The surface this nanobody covers lies mainly along a helix near the start of its target, an archaeal NusA-like transcription termination signal-binding factor. Hydrophobic and charged side chains mingle there, and a second helix lies alongside.

Target sequence: MTKLNNEEIKLMMFLQDATKAAIRDVYDDGKTIAVVVAEGDVGKIIGPGGKIINNLKKKLKKDIIVIEWHEQLERFISNIFAPIKVNVIIEGETAKVISTPEERKYLIGRGGSKIKLAKILVERNFRKLEIRV

Starting nanobody: QVQLQESGGGLVQAGGSLRLSCAASGTIVSKYIMGWYRQAPGKQREWVAGITRSGITGYADFVKGRFTISRDNAKNTVFLQMNSLKPEDTAVYYCNRVVPPGLEEPGPWGKGTQVTVSS

Co-folded model of the target and the binder:
């Protein structure tokens, strides 16, 4: 169940106002803001040549990661790992992310940062799952 | 020079309603995300509600469902309709621009309008 605290609500309002993207969730870990946007709205945050997202990073003094929403859990997880194309299989309380050995380190991220983010976003928007690459 | 005049506060019984107004001069409210804030004695000022330029609204978790923010751009005015008031809503209420987390709202703040809710 996604409950936004007051700072997240304000951040969503700012991002929606600045980009006109429909934003479904935001998560700020203190260094990086993850923004979940409605299907088709990624370009509104990125802007031509990344101009809009780069301006936002400067204003907010944080990195920004944009995730496209999907109502199907497997596809939402896949979108977290874009632009790397992965297949996702849900088995009980585990999501298995199918990739090549060469891609695995990029899906995991430095210090497991990408996997940690994926677990948080899935829990906020769907349910608690382990995510295995 | 920017001036914000809050009004519409008062003493009201728990469960009652008040409508706050914020008349702005020296700025154009339609250019900004506008919001309401409140400050109880001995506490920090806290965000209550906001409204984007396109009319999307947001509310702090403690007031959602009881309060409604609105704006009349032709009158350069922001409103807060407060229903089902509780004693813990007692505070001085202010309007201002809403800014991203980690940034300070610009000054000057208005004098605010006192809301007092008796049990």
């Amino acid at each position: 169940m996604t409950k936004l605290n007051n700072e997240e609500i304000k951040l969503m309002m700012f991002l929606q106002d600045a980009t006109k993207a429909a934003i479904r969730d935001v998560y700020d870990d203190g260094k990086t803001i993850a923004v979940v946007v409605a299907e088709g709205d990624v370009g509104k945050i990125i802007g031509p040549g990344g101009k809009i997202i780069n301006n936002l990073k400067k204003k907010l003094k944080k990195d920004i990661i944009v995730i496209e929403w999907h109502e199907q859990l497997e596809r939402f997880i896949s979108n977290i790992f874009a632009p790397i194309k992965v297949n996702v299989i849900i088995e009980g309380e585990t999501a298995k992310v199918i990739s090549t050995p060469e891609e695995r380190k990029y899906l995991i991220g430095r210090g497991g940062s990408k996997i940690k983010l994926a677990k948080i976003l899935v829990e906020r928007n769907f349910r608690k799952l382990e995510i295995r690459v | 020079q920017v001036q914000l005049q809050e009004s519409g506060g008062g003493l009201v019984q728990a469960g009652g309603s008040l409508r706050l107004s914020c008349a702005a001069s020296g700025t154009i409210v339609s250019k900004y995300i506008m919001g309401w804030y409140r400050q109880a004695p001995g506490k920090q000022r806290e965000w209550v509600a906001g409204i984007t330029r396109s009319g999307i609204t947001g509310y702090a978790d403690f007031v959602k469902g009881r309060f409604t923010i609105s704006r009349d751009n032709a009158k350069n005015t922001v409103f807060l309709q407060m229903n089902s008031l509780k004693p813990e809503d007692t505070a001085v209420y202010y309007c201002n621009r809403v800014v991203p987390p980690g940034l300070e709202e610009p000054g000057p703040w208005g004098k605010g309008t006192q809301v007092t809710v008796s049990s």

Residues are numbered sequentially along each chain, without an antibody numbering scheme. All structures and binding outcomes here come from computation, not measurement.

At the outset, the binder's Ile33 (CDR1) and Thr52 (CDR2) rest on target Met13 and Asp17, while framework Trp47 covers target Asn6, Ile9, Lys10 and Met13. CDR3 reaches target Glu7, Lys10, Leu11, Phe14 and Leu60. Each candidate carries substitutions in the binder and is compared with the parent sequence, the best design up to that point.

## Candidate 1

In CDR2, Arg53 changes to Pro and Ser54 to Lys. Arg53 forms a salt bridge and hydrogen bonds with target Asp17, which Ser54 only grazes. Predicted binding is much weaker. The pose shifts, and although Lys54 hydrogen-bonds to target Asp17 and Thr19, binder Ile33 loses its packing. Proline has neither a charge nor a backbone NH, so it probably cannot replace the arginine.

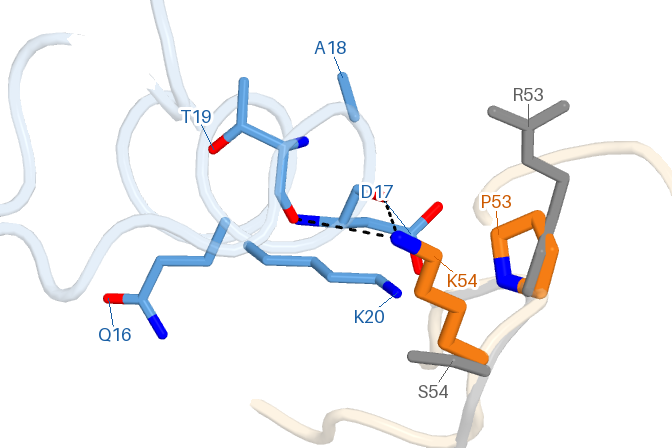
Arg53 to Pro and Ser54 to Lys near target Asp17 and Thr19, with the old binder overlaid on the new pose (old side chains gray, new orange, target blue). Only one of the repeated predictions is pictured each time, with dashes for its possible hydrogen bonds; the description keeps to bonds found in a majority of the models.

## Candidate 2

Ser54, at the edge of target Asp17, changes to Tyr, and Pro100, which lies against target Phe14 and Leu60, changes to Gly. The calculation strongly disfavors the pair and finds no reliable pose. Glycine may cost CDR3 both packing and rigidity, though the tyrosine could also contribute.

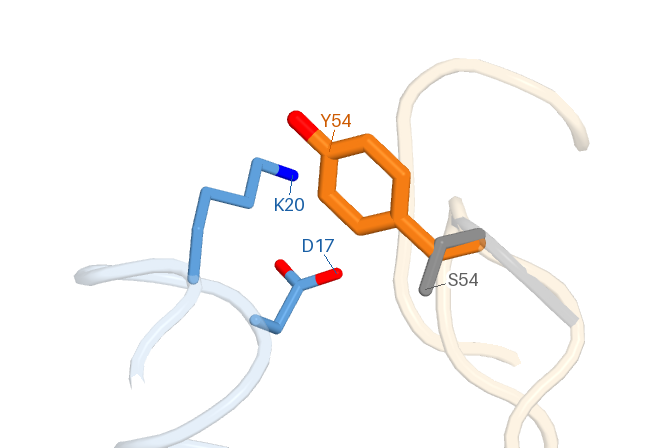
Ser54 to Tyr, overlaid on the parent's pose near target Asp17 and Lys20.

## Candidate 3

The substitutions are Tyr59 to Phe and Pro101 to Lys. Tyr59 brushes target Asn6 and Ile9, and Pro101 contacts target Glu7 and Leu11. Predicted binding is improved, making this the parent sequence. Lys101 forms a backbone hydrogen bond with target Glu7. Binder Pro100 trades target Leu60 for Leu11, and binder Leu103 gains target Phe14 and Lys59. A resettled CDR3 may explain the gain, but Phe59 is not tested separately.

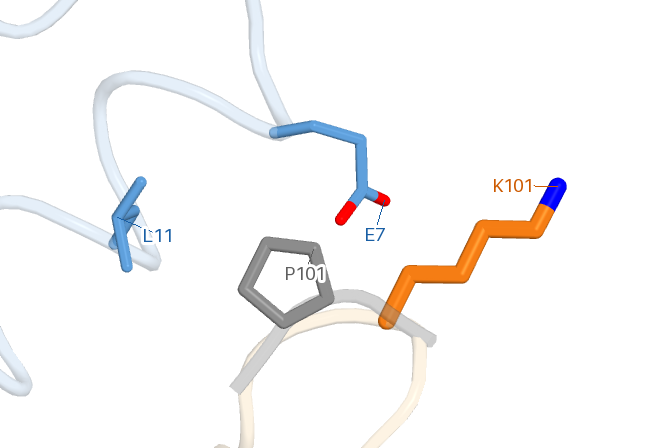
Pro101 to Lys beside target Glu7 and Leu11.

## Candidate 4

Within CDR3, Val98 changes to Gln and Leu103 to Met. Val98 touches target Lys10, and Leu103 touches target Phe14, Lys59 and Leu60. This candidate is predicted to bind more tightly, and both substitutions carry forward. The new side chains keep the same partners. Binder Pro100 regains target Leu60, while Trp47 loses target Met13 and Lys101 loses its hydrogen bond. These contacts offer no clear explanation.

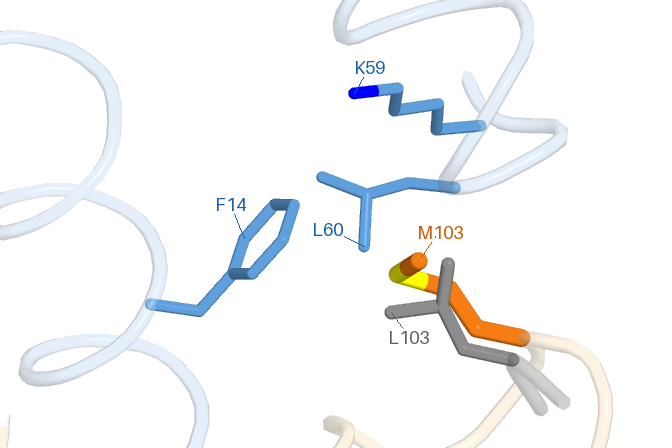
Leu103 to Met with target Phe14, Lys59 and Leu60.

## Candidate 5

Thr52, against target Met13 and Asp17, changes to Leu, while Gln98, against target Lys10, changes to Tyr. Predicted binding is greatly reduced, with no dependable pose. Both replacements are larger, so crowding at either site is plausible.

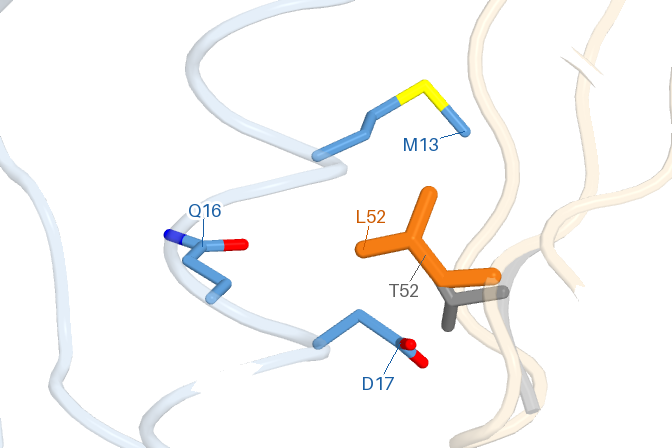
Thr52 to Leu, overlaid on the parent's pose near target Met13 and Asp17.

## Candidate 6

Binder Ile33 changes to Leu and Arg53 to His. The isoleucine covers target Met13, Phe14 and Asp17, and the arginine pairs with that aspartate. The combination is predicted to be highly deleterious. Leu33 keeps the same partners, and His53 hydrogen-bonds to target Asp17, but the salt bridge and backbone hydrogen bond disappear. Histidine is shorter and mostly uncharged, making it the likelier cause.

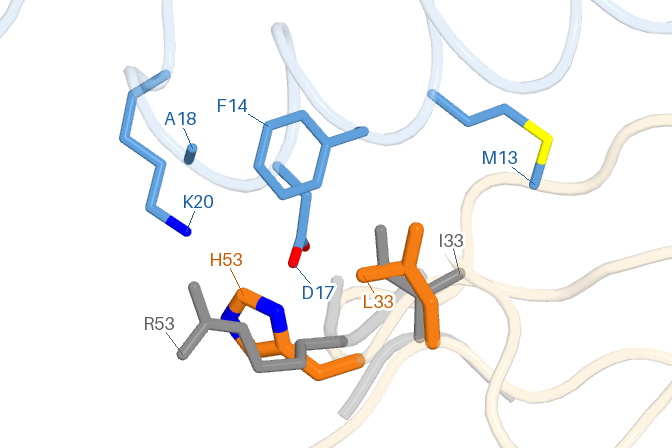
Ile33 to Leu and Arg53 to His with target Met13, Phe14 and Asp17.

## Candidate 7

Here Gly58 changes to Phe and Gly102 to Ile. The first skims target Ile9 and Met13, and the second has no lasting contact. Predicted binding is weaker. Phe58 packs against target Ile9, Met12 and Met13, and Ile102 reaches target Leu60. However, binder Asp61 loses its backbone hydrogen bond to target Asn6, and Pro100 loses target Leu60. The added bulk may displace more useful contacts.

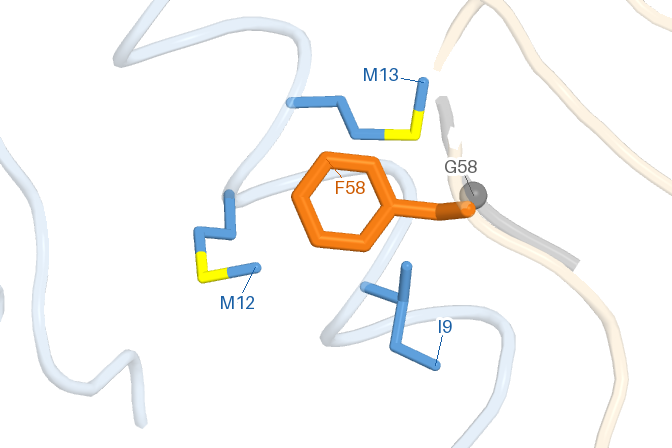
Gly58 to Phe beside target Ile9, Met12 and Met13.

## Candidate 8

The substitutions are Ile28 to Pro in CDR1, Ser54 to Gly and Gly102 to Tyr. Ser54 grazes target Asp17, and the other two make no steady contact. The calculation favors this candidate, which becomes the parent sequence. Tyr102 nestles among target Leu11, Asp28, Ile33, Leu60 and Lys62 and hydrogen-bonds to Asp28, while binder Pro100 releases target Leu60. A ring tipped with a hydroxyl suits this hydrophobic patch with an acidic neighbor. Pro28 and Gly54 add no contacts, so the tyrosine probably matters most, though it is not isolated.

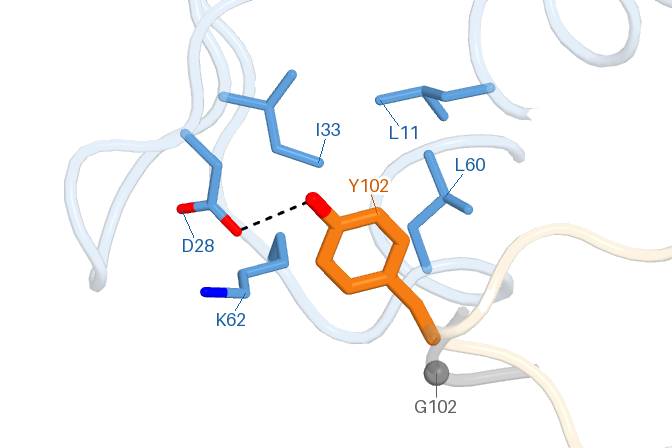
Gly102 to Tyr among target Leu11, Asp28, Ile33, Leu60 and Lys62.

## Candidate 9

Gly50, in slight contact with target Met13, changes to Asn, and Tyr102, in the patch around target Asp28, changes to Thr. Predicted binding is far weaker, and no convincing pose emerges. Threonine is probably too short to fill the patch, and asparagine may crowd the target helix.

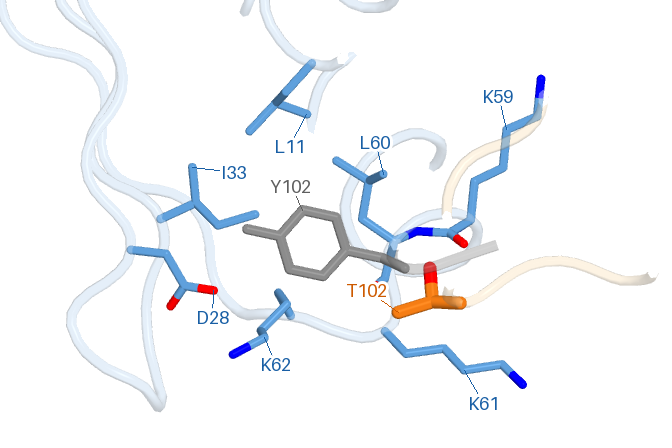
Tyr102 to Thr, overlaid on the parent's pose near target Leu11, Asp28 and Leu60.

## Candidate 10

Lys101, resting on target Glu7, changes to Phe, and Tyr102 in its patch changes to Gly. This candidate is predicted to bind more weakly. Phe101 still touches target Glu7, but Gly102 holds nothing, and binder Met103 leaves target Phe14 and Leu60. A new salt bridge from binder Glu105 to target Lys10 apparently cannot offset the lost packing.

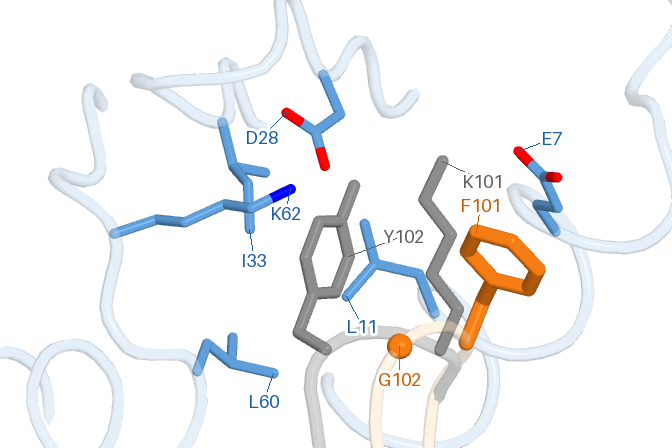
Lys101 to Phe and Tyr102 to Gly near target Glu7, Leu11 and Asp28.

## Candidate 11

Ile56 changes to Leu and Lys101 to Asp. They contact target Gln16 and Glu7, respectively. Predicted binding is reduced. Leu56 keeps its contact, and Asp101 forms a salt bridge with target Lys10 but sits close to the like-charged Glu7. Binder Tyr102 also loses target Leu11 and Asp28, suggesting that repulsion unsettles the loop.

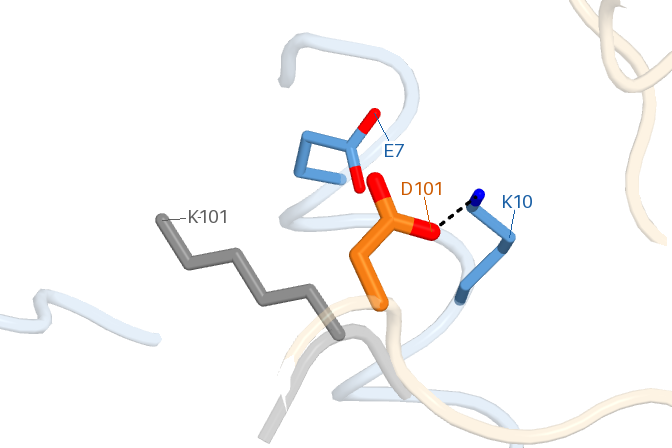
Lys101 to Asp with target Glu7 and Lys10.

## Candidate 12

In CDR2, Gly50 changes to Ile, Ile51 to Val and Arg53 to His. The first two lightly touch target Met13, and Arg53 grips target Asp17. The set is strongly disfavored by the calculation, which yields no trustworthy pose. Histidine probably forfeits the salt bridge again, and bulk at position 50 may compound the loss.

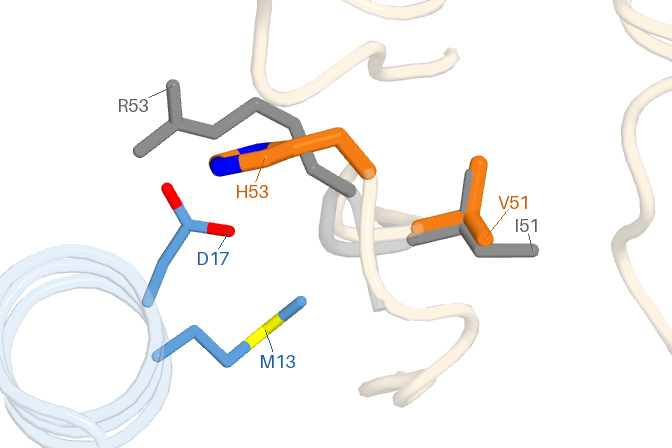
Ile51 to Val and Arg53 to His, overlaid on the parent's pose near target Met13 and Asp17.

## Candidate 13

Binder Ile33, on target Met13, Phe14 and Asp17, changes to Phe, and Ile51, at the fringe of target Met13, changes to Val. Predicted binding is sharply reduced. The nanobody adopts a different pose, with Phe33 on target Ile9, Met12 and Met13, and Val51 out of steady contact. The ring may be too large for the original site.

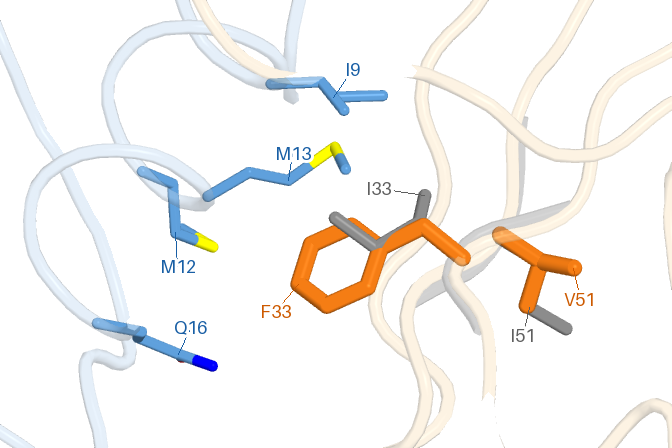
Ile33 to Phe and Ile51 to Val near target Ile9, Met12 and Met13, with the old binder overlaid on the new pose.

## Candidate 14

The substitutions are Gly50 to Trp, Ile56 to His and Pro100 to Asp. Gly50 skims target Met13, Ile56 meets target Gln16, and Pro100 covers target Leu11 and Phe14. Together they are predicted to be severely deleterious, leaving the pose unresolved. Tryptophan may not fit, and aspartate is a poor match for a hydrophobic surface.

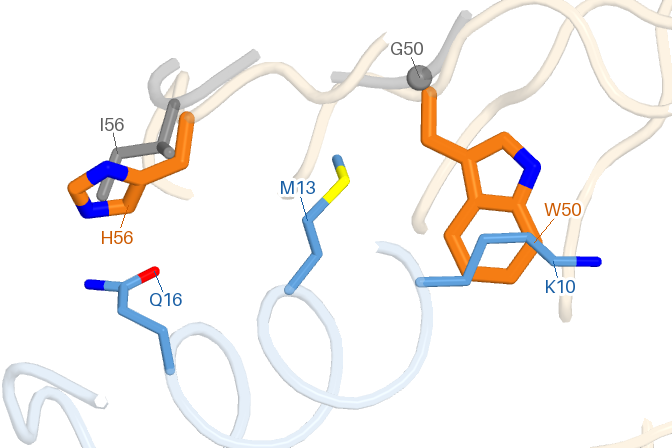
Gly50 to Trp and Ile56 to His, overlaid on the parent's pose near target Met13 and Gln16.

## Candidate 15

Gly50 changes to Leu and Phe59 to Trp. Gly50 grazes target Met13, and Phe59 grazes target Asn6 and Ile9. The candidate is predicted to bind much more weakly, without a reliable pose. Light contact need not mean spare room, and either enlargement could push the helix away.

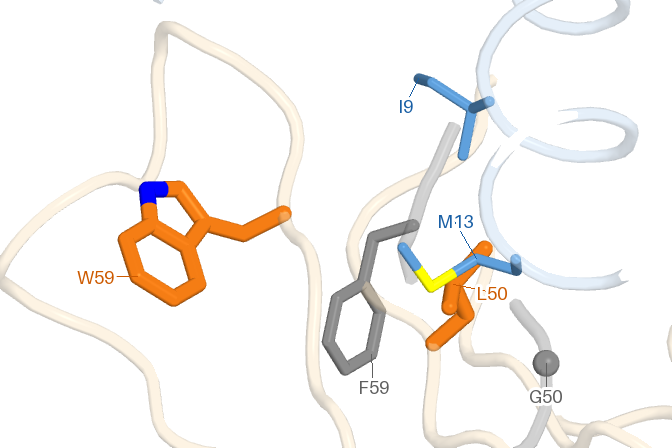
Gly50 to Leu and Phe59 to Trp near target Ile9 and Met13.

## Candidate 16

Tyr102, hydrogen-bonded to target Asp28, changes to Gly, and Met103, on target Phe14 and Leu60, changes to Leu. Predicted binding is weaker. Leu103 retains both partners while Gly102 makes no steady contact, which points to the missing tyrosine as the main cost.

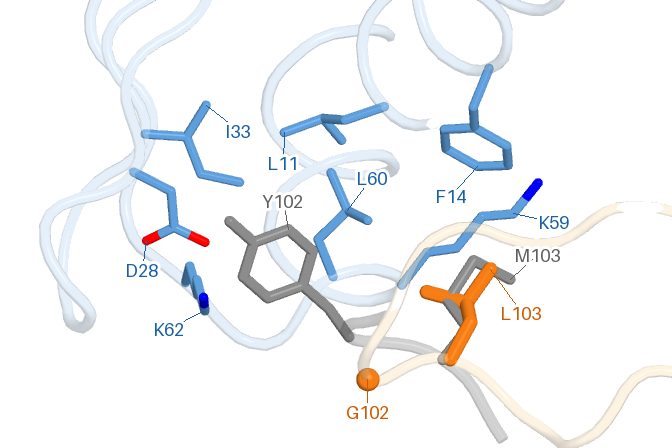
Tyr102 to Gly and Met103 to Leu near target Phe14, Asp28 and Leu60.

## Candidate 17

Gly50, beside target Met13, changes to Arg, and Phe59, just touching target Asn6 and Ile9, changes to Gly. The calculation heavily disfavors the pair and settles on no clear pose. Every replacement of Gly50 has fared this way, suggesting a lack of space, although each comes with other substitutions.

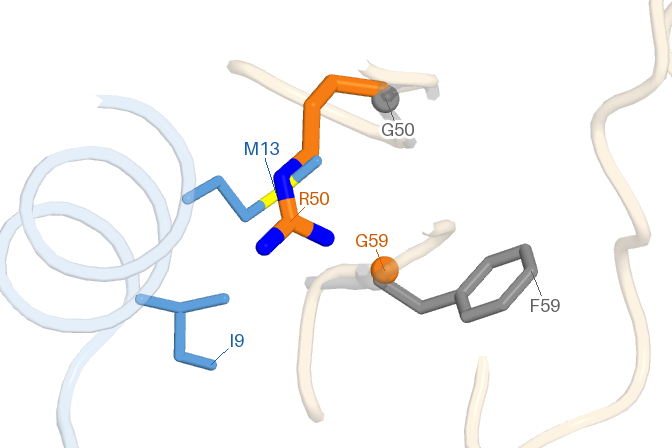
Gly50 to Arg and Phe59 to Gly, overlaid on the parent's pose near target Ile9 and Met13.

## Candidate 18

Gly58, close to target Ile9 and Met13, changes to Asp, and Tyr102, in the patch around target Asp28, changes to His. Predicted binding is far weaker, and the pose is uncertain. Removing the tyrosine ring altogether still allows a pose in other candidates, so a charge beside hydrophobic residues at position 58 may share the blame.

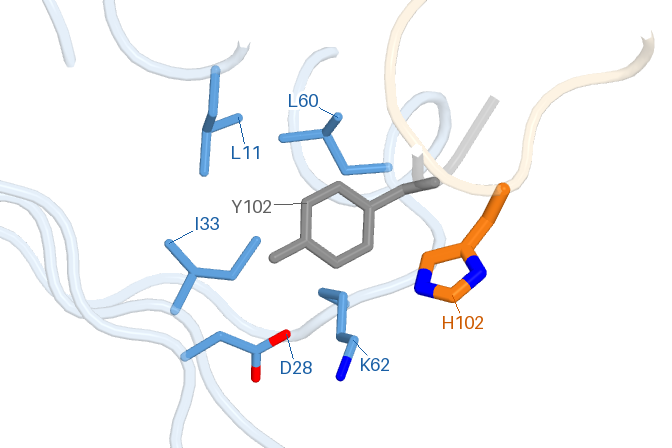
Tyr102 to His, overlaid on the parent's pose near target Leu11, Asp28 and Leu60.

## What the predictions favor

The best design is candidate 8, which has a confidently modelled interface and is predicted to bind much more tightly than the starting nanobody. It carries Ile28 to Pro, Ser54 to Gly, Tyr59 to Phe, Val98 to Gln, Pro101 to Lys, Gly102 to Tyr and Leu103 to Met.

Final sequence: QVQLQESGGGLVQAGGSLRLSCAASGTPVSKYIMGWYRQAPGKQREWVAGITRGGITGFADFVKGRFTISRDNAKNTVFLQMNSLKPEDTAVYYCNRQVPKYMEEPGPWGKGTQVTVSS

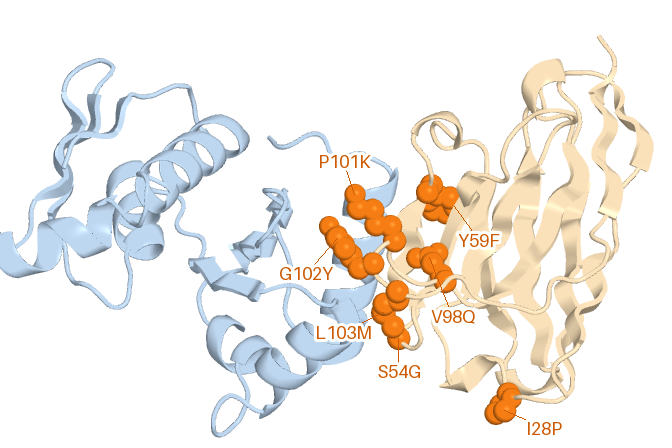
The final complex, with the target pale blue, the binder pale orange and side chains that differ from the start as orange spheres.

The predictions favor a binder that holds this surface at two sites. At one, Arg53 supplies a long, positive side chain for target Asp17, with compact Ile33 and Thr52 against target Met13. At the other, Tyr102 fills the patch around target Leu11, Ile33 and Leu60 and hydrogen-bonds to target Asp28, while nonpolar Pro100 and Met103 cover target Phe14. Binder Trp47, Asp61, Gln98 and Lys101 add support along target Asn6 to Lys10, and Ile56 meets target Gln16.

Because substitutions come in groups, the cautions are inferences. The predictions favor keeping glycine at binder positions 50 and 58, and avoiding a large ring at 33, an acid at 101 beside target Glu7, and the loss of Arg53, Pro100 or Tyr102.